Side-chain substitutions in a minibinder against an integron gene cassette protein

The binder covers a surface of a bacterial integron gene cassette protein where strands bearing several acidic residues lie beside helices bearing aromatic and basic ones. All structures and changes in binding described here are computed, not measured.

Target sequence: MARIVGNIGVKNIRFTKDKIYFELKDGREIGAPLDWFPRLKNASPEERENYYLTANGTGVHWESLDEDISIKYLLREQFCLLDATTERLKA

Starting binder, 93 residues: SLFRVLLRIIRDVLKDDPEHAYYEVRGGHIEVYFGEDGPFFIFNAREPLTRENLIRVLRKVLRTMRMPGLSPRTKRILRRIAIRLIREIRRLQ

Structure prediction before any mutation:
Amino acid sequence: MARIVGNIGVKNIRFTKDKIYFELKDGREIGAPLDWFPRLKNASPEERENYYLTANGTGVHWESLDEDISIKYLLREQFCLLDATTERLKA
Amino acid sequence: SLFRVLLRIIRDVLKDDPEHAYYEVRGGHIEVYFGEDGPFFIFNAREPLTRENLIRVLRKVLRTMRMPGLSPRTKRILRRIAIRLIREIRRLQ
């Protein structure tokens, strides 16, 4: 597994029509398809804003949607993709 | 209460592999983690003990089990949690 360097804590979260972006405290920005997270894709702006950070800023929990996203897991997945794995975050 | 039922299940299942999976309790939520870079999930355990709330928790466990790249250790733990949840759901009728 590649070593993760820098401060990967979340500073900000923004949405576009088809993607979610995580701005990290070290200045990086990570995007993922919103199709991977159907409950976030179908959520209202208020529901999308109802989140808090955990795991020292590397985890995000959306209370009203009951959704959790780990920045570390998301980064690990982007480095180690298999063909079948592109569907695994859609649940 | 939902909190006591979930805590009992999580504690019982996780005690067999404490180096790999652990939990934390924060403000009426139970947070379950699988290693350094694995998935985690959080339960709001302040809600009432109902079939509906247990099914909601079960659905989250099952969704987590479908995540790619899970180790056999992680899948085994998730399966054991799911089995315990199913038993509790059946008991509430």
């Amino acid at each position: 597994m590649a070593r993760i360097v820098g401060n990967i804590g979340v500073k900000n979260i923004r949405f576009t029509k088809d993607k979610i972006y995580f701005e990290l405290k070290d200045g990086r920005e990570i995007g993922a398809p919103l199709d991977w997270f159907p409950r976030l894709k179908n959520a209202s702006p208020e529901e999308r804003e109802n989140y808090y950070l955990t795991a020292n800023g590397t985890g995000v929990h959306w209370e009203s949607l009951d959704e959790d996203i780990s920045i570390k897991y998301l980064l690990r997945e982007q480095f180690c993709l298999l063909d079948a794995t592109t569907e695994r975050l859609k649940a | 209460s939902l909190f006591r039922v979930l805590l009992r299940i999580i504690r019982d299942v996780l005690k067999d592999d404490p180096e790999h999976a652990y939990y934390e309790v924060r403000g009426g939520h139970i947070e379950v983690y699988f290693g350094e870079d694995g998935p985690f999930f959080i339960f709001n355990a302040r809600e009432p003990l109902t079939r509906e709330n247990l099914i909601r928790v079960l659905r989250k466990v099952l969704r987590t089990m479908r995540m790619p790249g899970l180790s056999p250790r992680t899948k085994r733990i998730l399966r054991r949690i799911a089995i315990r949840l199913i038993r509790e759901i059946r008991r509430l009728q």

Each mutant carries substitutions in the binder and is compared with the template, the best design up to that point.

Our calculations indicate that F40Y strongly disfavors complex formation. Binder Phe40, in strand 3, rests against target Thr54, Gly59, Asp68, Ile69 and Ser70, whereas the mutant has no reliable placement. The added hydroxyl may be hard to accommodate in this arrangement.

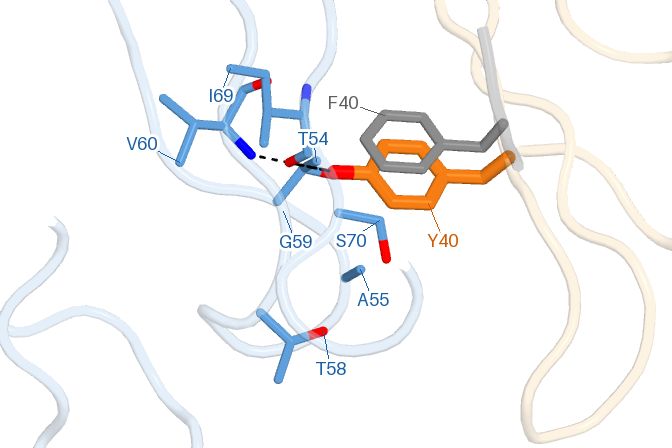
F40Y near target Thr54, Gly59 and Ile69, with the old side chain gray, the new one orange and target residues blue. Dashes in these pictures mark polar contacts in a single prediction; the text follows the consensus of the predictions, so the two can differ.

With E31V, G35L and F40R, predicted binding suffers badly, and the complex becomes uncertain. Valine cannot keep the hydrogen bond from strand 2 to target Thr54, and arginine puts a charge at the closely packed position 40. Either could be responsible, as could the change at loop position 35, although it had no lasting contact.

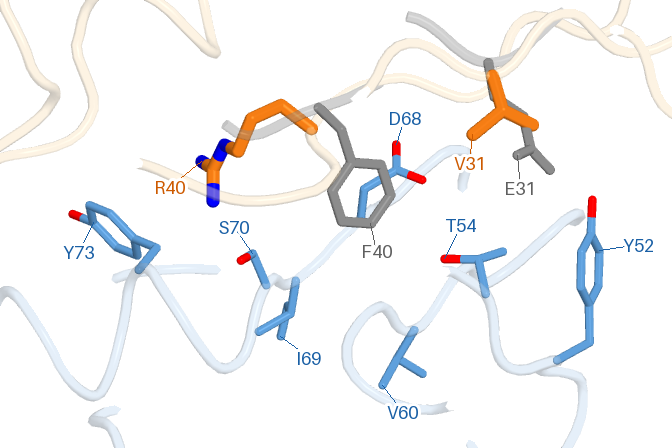
F40R and E31V near target Tyr52, Thr54 and Asp68.

The computed effect of G35D, R63Y and M67R is improved engagement. In helix 2, binder Arg63 lay near the like charge of target Arg39. Tyrosine instead packs against target Phe37, Pro38, Arg39 and Glu67, hydrogen bonding to Glu67 and the Arg39 backbone. In the following loop, binder Arg67 keeps methionine's contact with target Tyr73 and adds packing on Phe37, a salt bridge to Glu67 and a hydrogen bond to the Asp68 backbone. Binder Asp35 makes no lasting contact. Better charge matching plausibly helps, but the binder also shifts, and the credit cannot be divided. This mutant becomes the template.

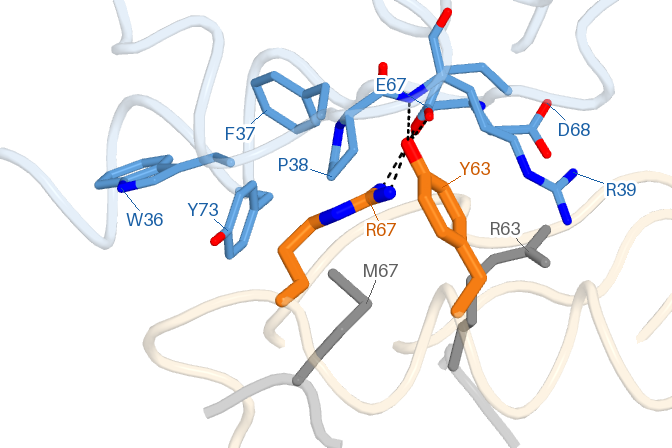
R63Y and M67R near target Phe37, Arg39, Glu67 and Tyr73.

Modelling places F41E far below the template. Binder Phe41, in strand 3, only grazes target Asp68, yet its replacement leaves no dependable complex. Glutamate may be repelled by that aspartate, or the ring may support the binder's own fold.

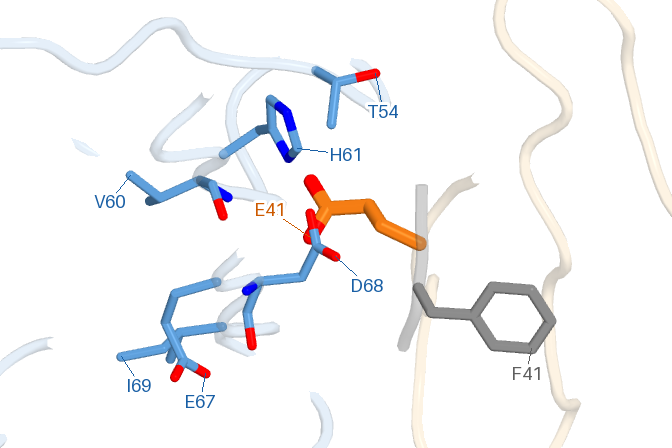
F41E overlaid on the template pose, near target His61, Glu67 and Asp68.

Predicted affinity following H29R, Y63R and E88L turns out lower. Binder Arg29, in strand 2, replaces a hydrogen bond to target Glu63 with a salt bridge and also bonds to target Tyr52. Binder Arg63 pairs with target Glu67, but gives up the packing on Phe37 and Pro38 and again puts a positive charge near Arg39, which may outweigh the gains. Position 88, in helix 3, stays out of the interface.

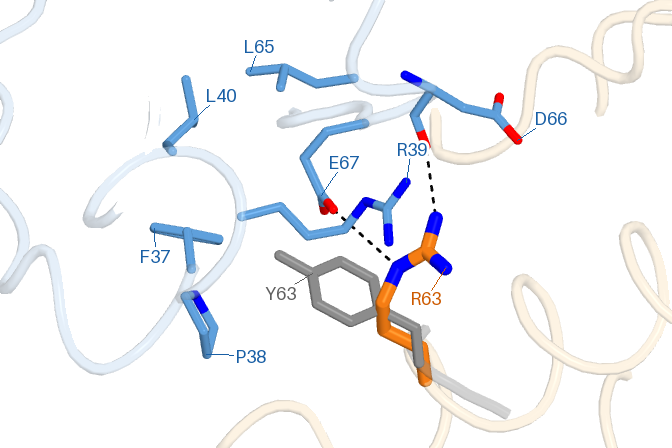
Y63R near target Phe37, Pro38, Arg39 and Glu67.

For the E36W, R59S and K60P mutant, expected affinity falls sharply, and no clear binding mode emerges. Binder Glu36 and Arg59 only brush the target, but Lys60 forms salt bridges with target Asp66 and Asp68. Proline removes that charge and probably distorts helix 2, making it the likeliest cause.

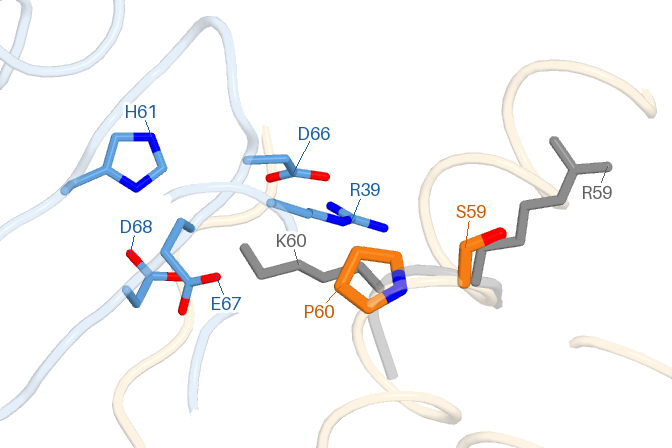
K60P and R59S overlaid on the template pose, near target Arg39, Asp66 and Asp68.

Our calculations indicate that T64F favors complex formation. Binder Thr64, in helix 2, has no stable contact, while phenylalanine just reaches target Asp68. Elsewhere, binder Phe40 loses its packing on target Tyr73. These contacts hardly explain the gain, though the ring may fill space between helix and target. T64F joins the template.

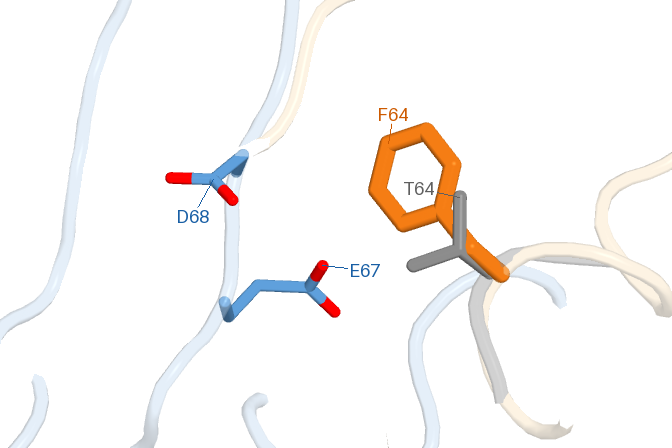
T64F near target Glu67 and Asp68.

With K60E, R67N and P68D, modelled binding suffers severely, and the binder cannot be placed with confidence. Binder Lys60 and Arg67 supplied salt bridges to target Asp66, Glu67 and Asp68, and binder Pro68 lay against target Trp36. Removing two positive charges and adding two negative ones probably repels this acidic stretch.

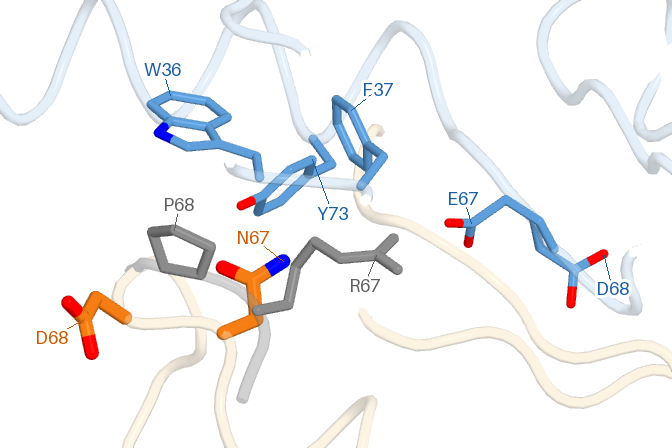
R67N and P68D overlaid on the template pose, near target Trp36, Glu67 and Tyr73.

The predicted effect of D35I, P39L and F40Y is improved engagement, and all three enter the template. Binder Ile35 and Leu39 lightly touch target Met1 and Tyr73, respectively. Binder Phe40 by now only grazes target Asp68, whereas tyrosine hydrogen bonds to target Thr54 and packs on Thr54 and Ala55. Binder Ile42 also gains contact with that threonine. Since F40Y alone did badly in the starting design, its effect seems to depend on context, perhaps the earlier shift in pose or the loss of the adjacent proline.

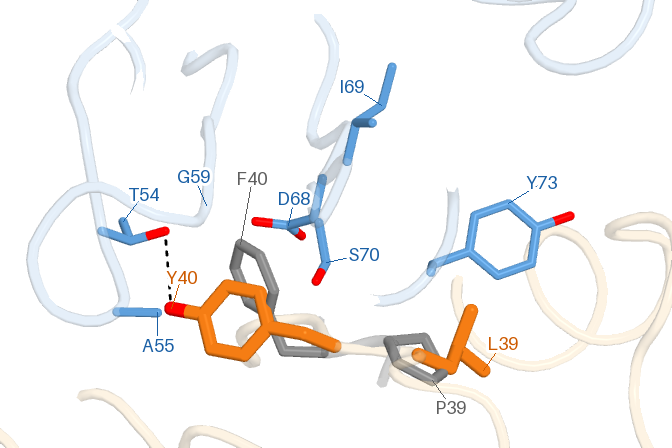
F40Y and P39L near target Thr54, Ala55 and Tyr73.

Modelling puts I35R, R67M and P68S far below the template, with no well-defined complex. Methionine cannot form the salt bridge to target Glu67, and serine lacks the rigid ring that met target Trp36. These losses probably matter more than the marginal contact of binder Ile35.

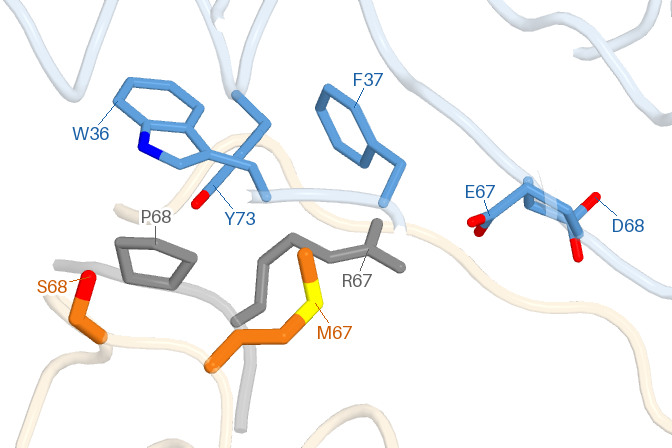
R67M and P68S overlaid on the template pose, near target Trp36, Glu67 and Tyr73.

Computed affinity following Y63R alone turns out much lower. Binder Tyr63 packs on target Pro38, Arg39 and Glu67 and hydrogen bonds there, while the mutant finds no convincing placement. This isolates the value of tyrosine over arginine, likely because a neutral ring can lie against target Arg39 without repulsion.

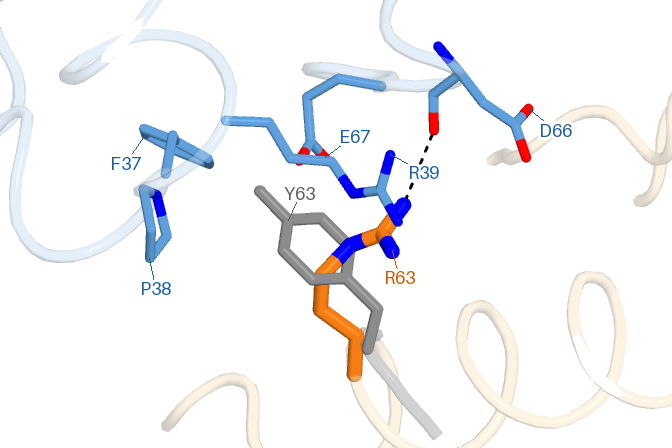
Y63R near target Pro38, Arg39 and Glu67.

For the Y63R, R67M and G69N mutant, predicted affinity falls steeply. Binder Asn69 keeps the loop's backbone bond to target Arg76 and adds a hydrogen bond to target Glu77. However, binder Arg63 again sits by target Arg39, binder Met67 retains only the packing on target Tyr73, and binder Asp37 and Tyr40 lose their bonds to target Arg76 and Thr54. The new contacts apparently cannot compensate.

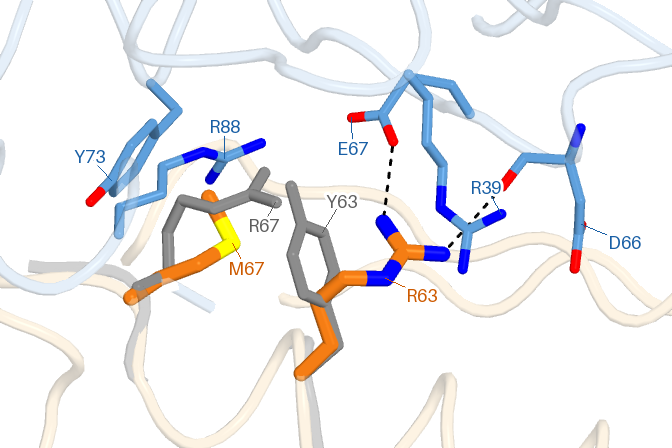
Y63R and R67M near target Arg39, Glu67 and Tyr73, with the template overlaid on the mutant's pose.

The modelled effect of the reversion F64T is reduced engagement. Binder Phe64 now packs on target Asp68, a contact that threonine does not maintain. Binder Asp37 and Gly69 also let go of target Arg76, suggesting that the ring helps seat the binder more broadly.

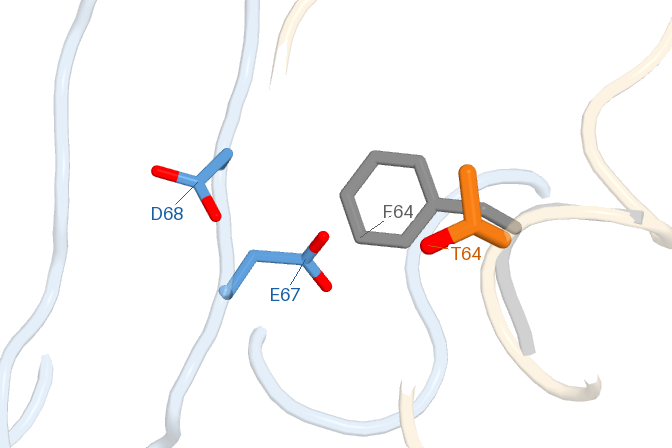
F64T near target Glu67 and Asp68.

With P68V, G69D and L70I, predicted binding suffers greatly. Binder Val68 preserves proline's contacts, Asp69 trades the backbone bond to target Arg76 for packing on target Phe37 and Tyr73, and position 70 loses a faint contact. The bonds from binder Asp37 to target Arg76 and from binder Tyr40 to target Thr54 also disappear. Proline and glycine may give this loop a shape that the replacements cannot match.

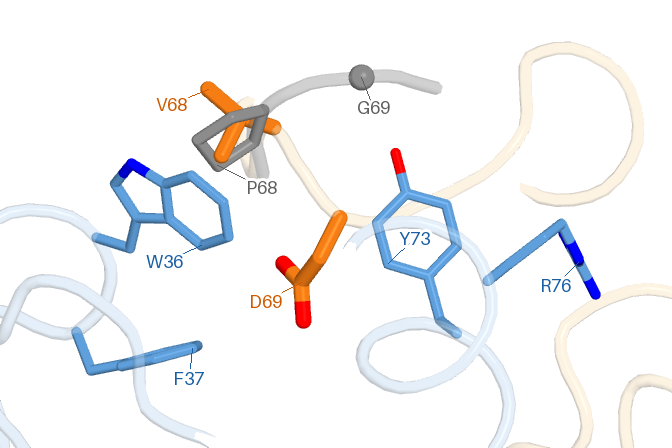
P68V and G69D near target Trp36, Phe37, Tyr73 and Arg76.

Our calculations indicate that F64R strongly disfavors complex formation. Arginine still packs on target Asp68 and gains salt bridges to Glu67 and Asp68, but the binder moves, and its Tyr40 no longer packs on target Thr54 and Ala55. Those acids already pair with binder Lys60 and Arg67 in the template, so another charge may add too little to repay the displacement.

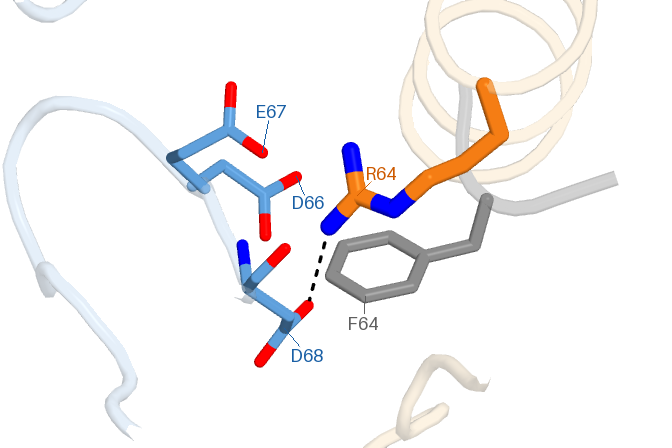
F64R near target Asp66, Glu67 and Asp68.

Modelling places R67Y far below the template. Tyrosine keeps the packing on target Phe37 and Tyr73 and the bond to the Asp68 backbone, but the salt bridge to Glu67 becomes a hydrogen bond. Binder Asp37 also loses target Arg76. With so much retained locally, the positive charge appears important here.

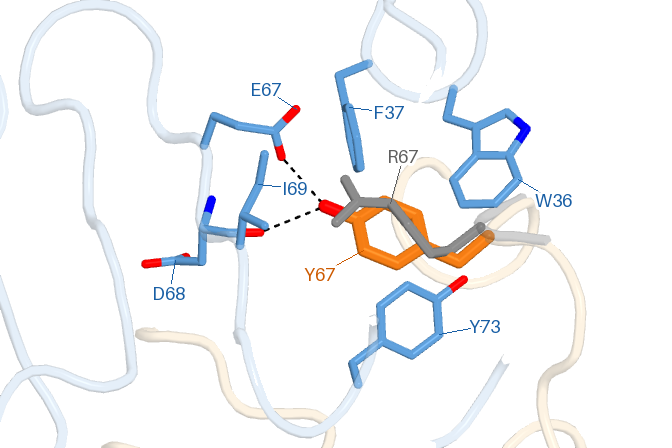
R67Y near target Phe37, Glu67, Asp68 and Tyr73.

Expected affinity following L39P, Y40F and R67M turns out far lower, with no trustworthy pose. These reversions remove the hydroxyl that bonds to target Thr54 and the charge that pairs with target Glu67. Binder Pro39 and Phe40 were tolerated in earlier templates alongside Arg67, which casts suspicion on R67M without isolating it.

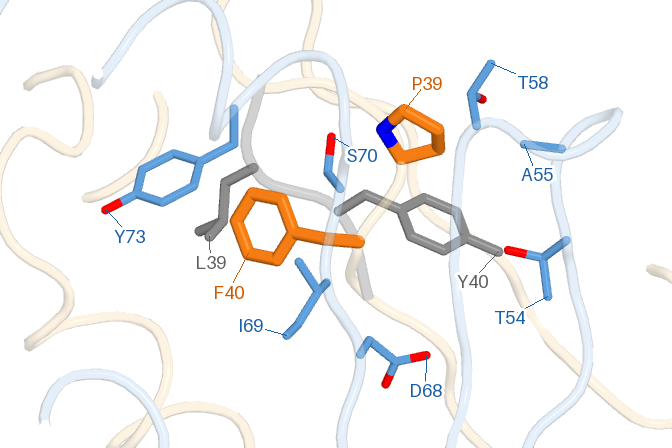
Y40F and L39P near target Thr54, Ala55 and Tyr73.

For the I42V, Y63R and F64V mutant, computed affinity falls a long way. Binder Val42, in strand 3, keeps the contact with target His61 and the backbone bond to Asp68, but packs on Asp68 in place of Thr54. Binder Arg63 faces target Arg39, and binder Val64 makes no lasting contact. The result fits the earlier losses at positions 63 and 64, leaving the effect of I42V unknown.

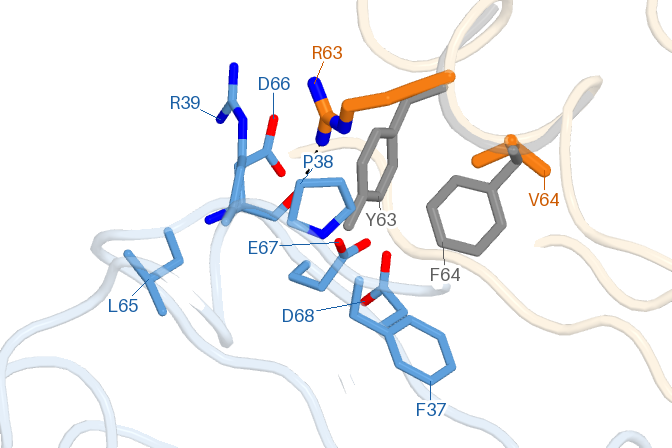
Y63R and F64V near target Arg39, Glu67 and Asp68.

Our calculations indicate that H29L, L39M and L70Y strongly disfavor complex formation, leaving the binder's position unresolved. Binder His29 only skims target Tyr52, as binder Leu39 and Leu70 do target Tyr73. Such slight contacts do not explain the loss.

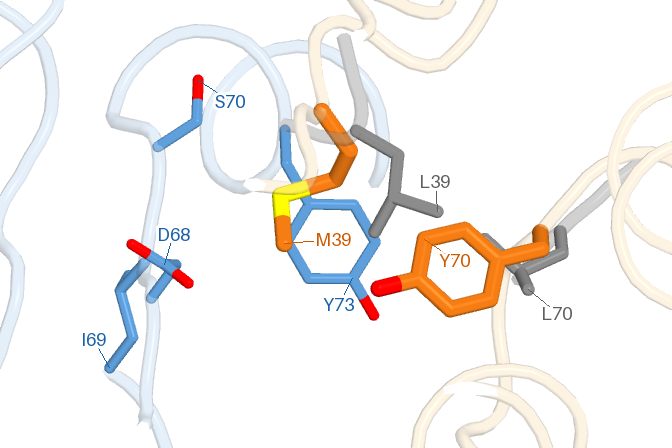
L39M and L70Y overlaid on the template pose, near target Ser70 and Tyr73.

The best design overall carries G35I, P39L, F40Y, R63Y, T64F and M67R relative to the start. It is predicted to bind far better, through a confidently modelled interface.

Final sequence: SLFRVLLRIIRDVLKDDPEHAYYEVRGGHIEVYFIEDGLYFIFNAREPLTRENLIRVLRKVLYFMRRPGLSPRTKRILRRIAIRLIREIRRLQ

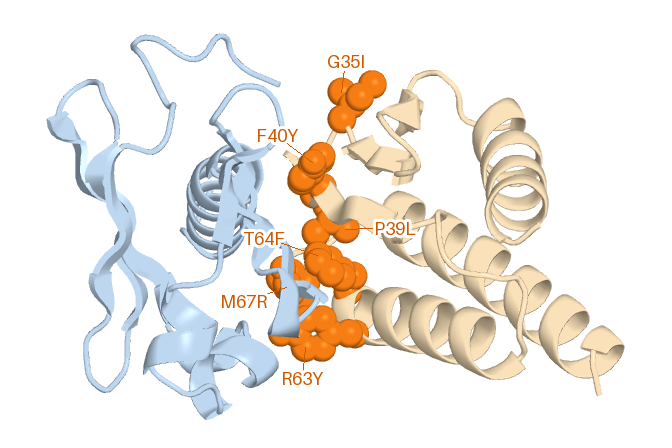
The final complex, with the target pale blue, the binder pale orange and side chains that differ from the start as orange spheres.

The predictions favor a binder that meets target Asp66, Glu67 and Asp68 with carefully placed positive charges, lysine at binder position 60 and arginine at 67. Between them, they favor neutral aromatic rings: tyrosine at 63, against target Pro38 and Arg39, and phenylalanine at 64, against target Asp68. Single substitutions support the choices at 63, 64 and 67, while the case for Lys60 rests on its contacts and on combined changes.

In binder strand 3, the favored residues are Phe41 and Ile42, whose backbone bonds to target Asp68, together with Tyr40 where the surroundings let it bond to target Thr54. In the loops, binder Pro68 lies on target Trp36, while binder Gly69 and Asp37 hold target Arg76. The predictions argue against arginine at 63 or 64, a neutral residue at 67 and glutamate at 41, and, less directly, against glutamate or proline at 60 and replacement of the Pro68–Gly69 pair. An added salt bridge is no assurance of better predicted binding when packing is lost elsewhere.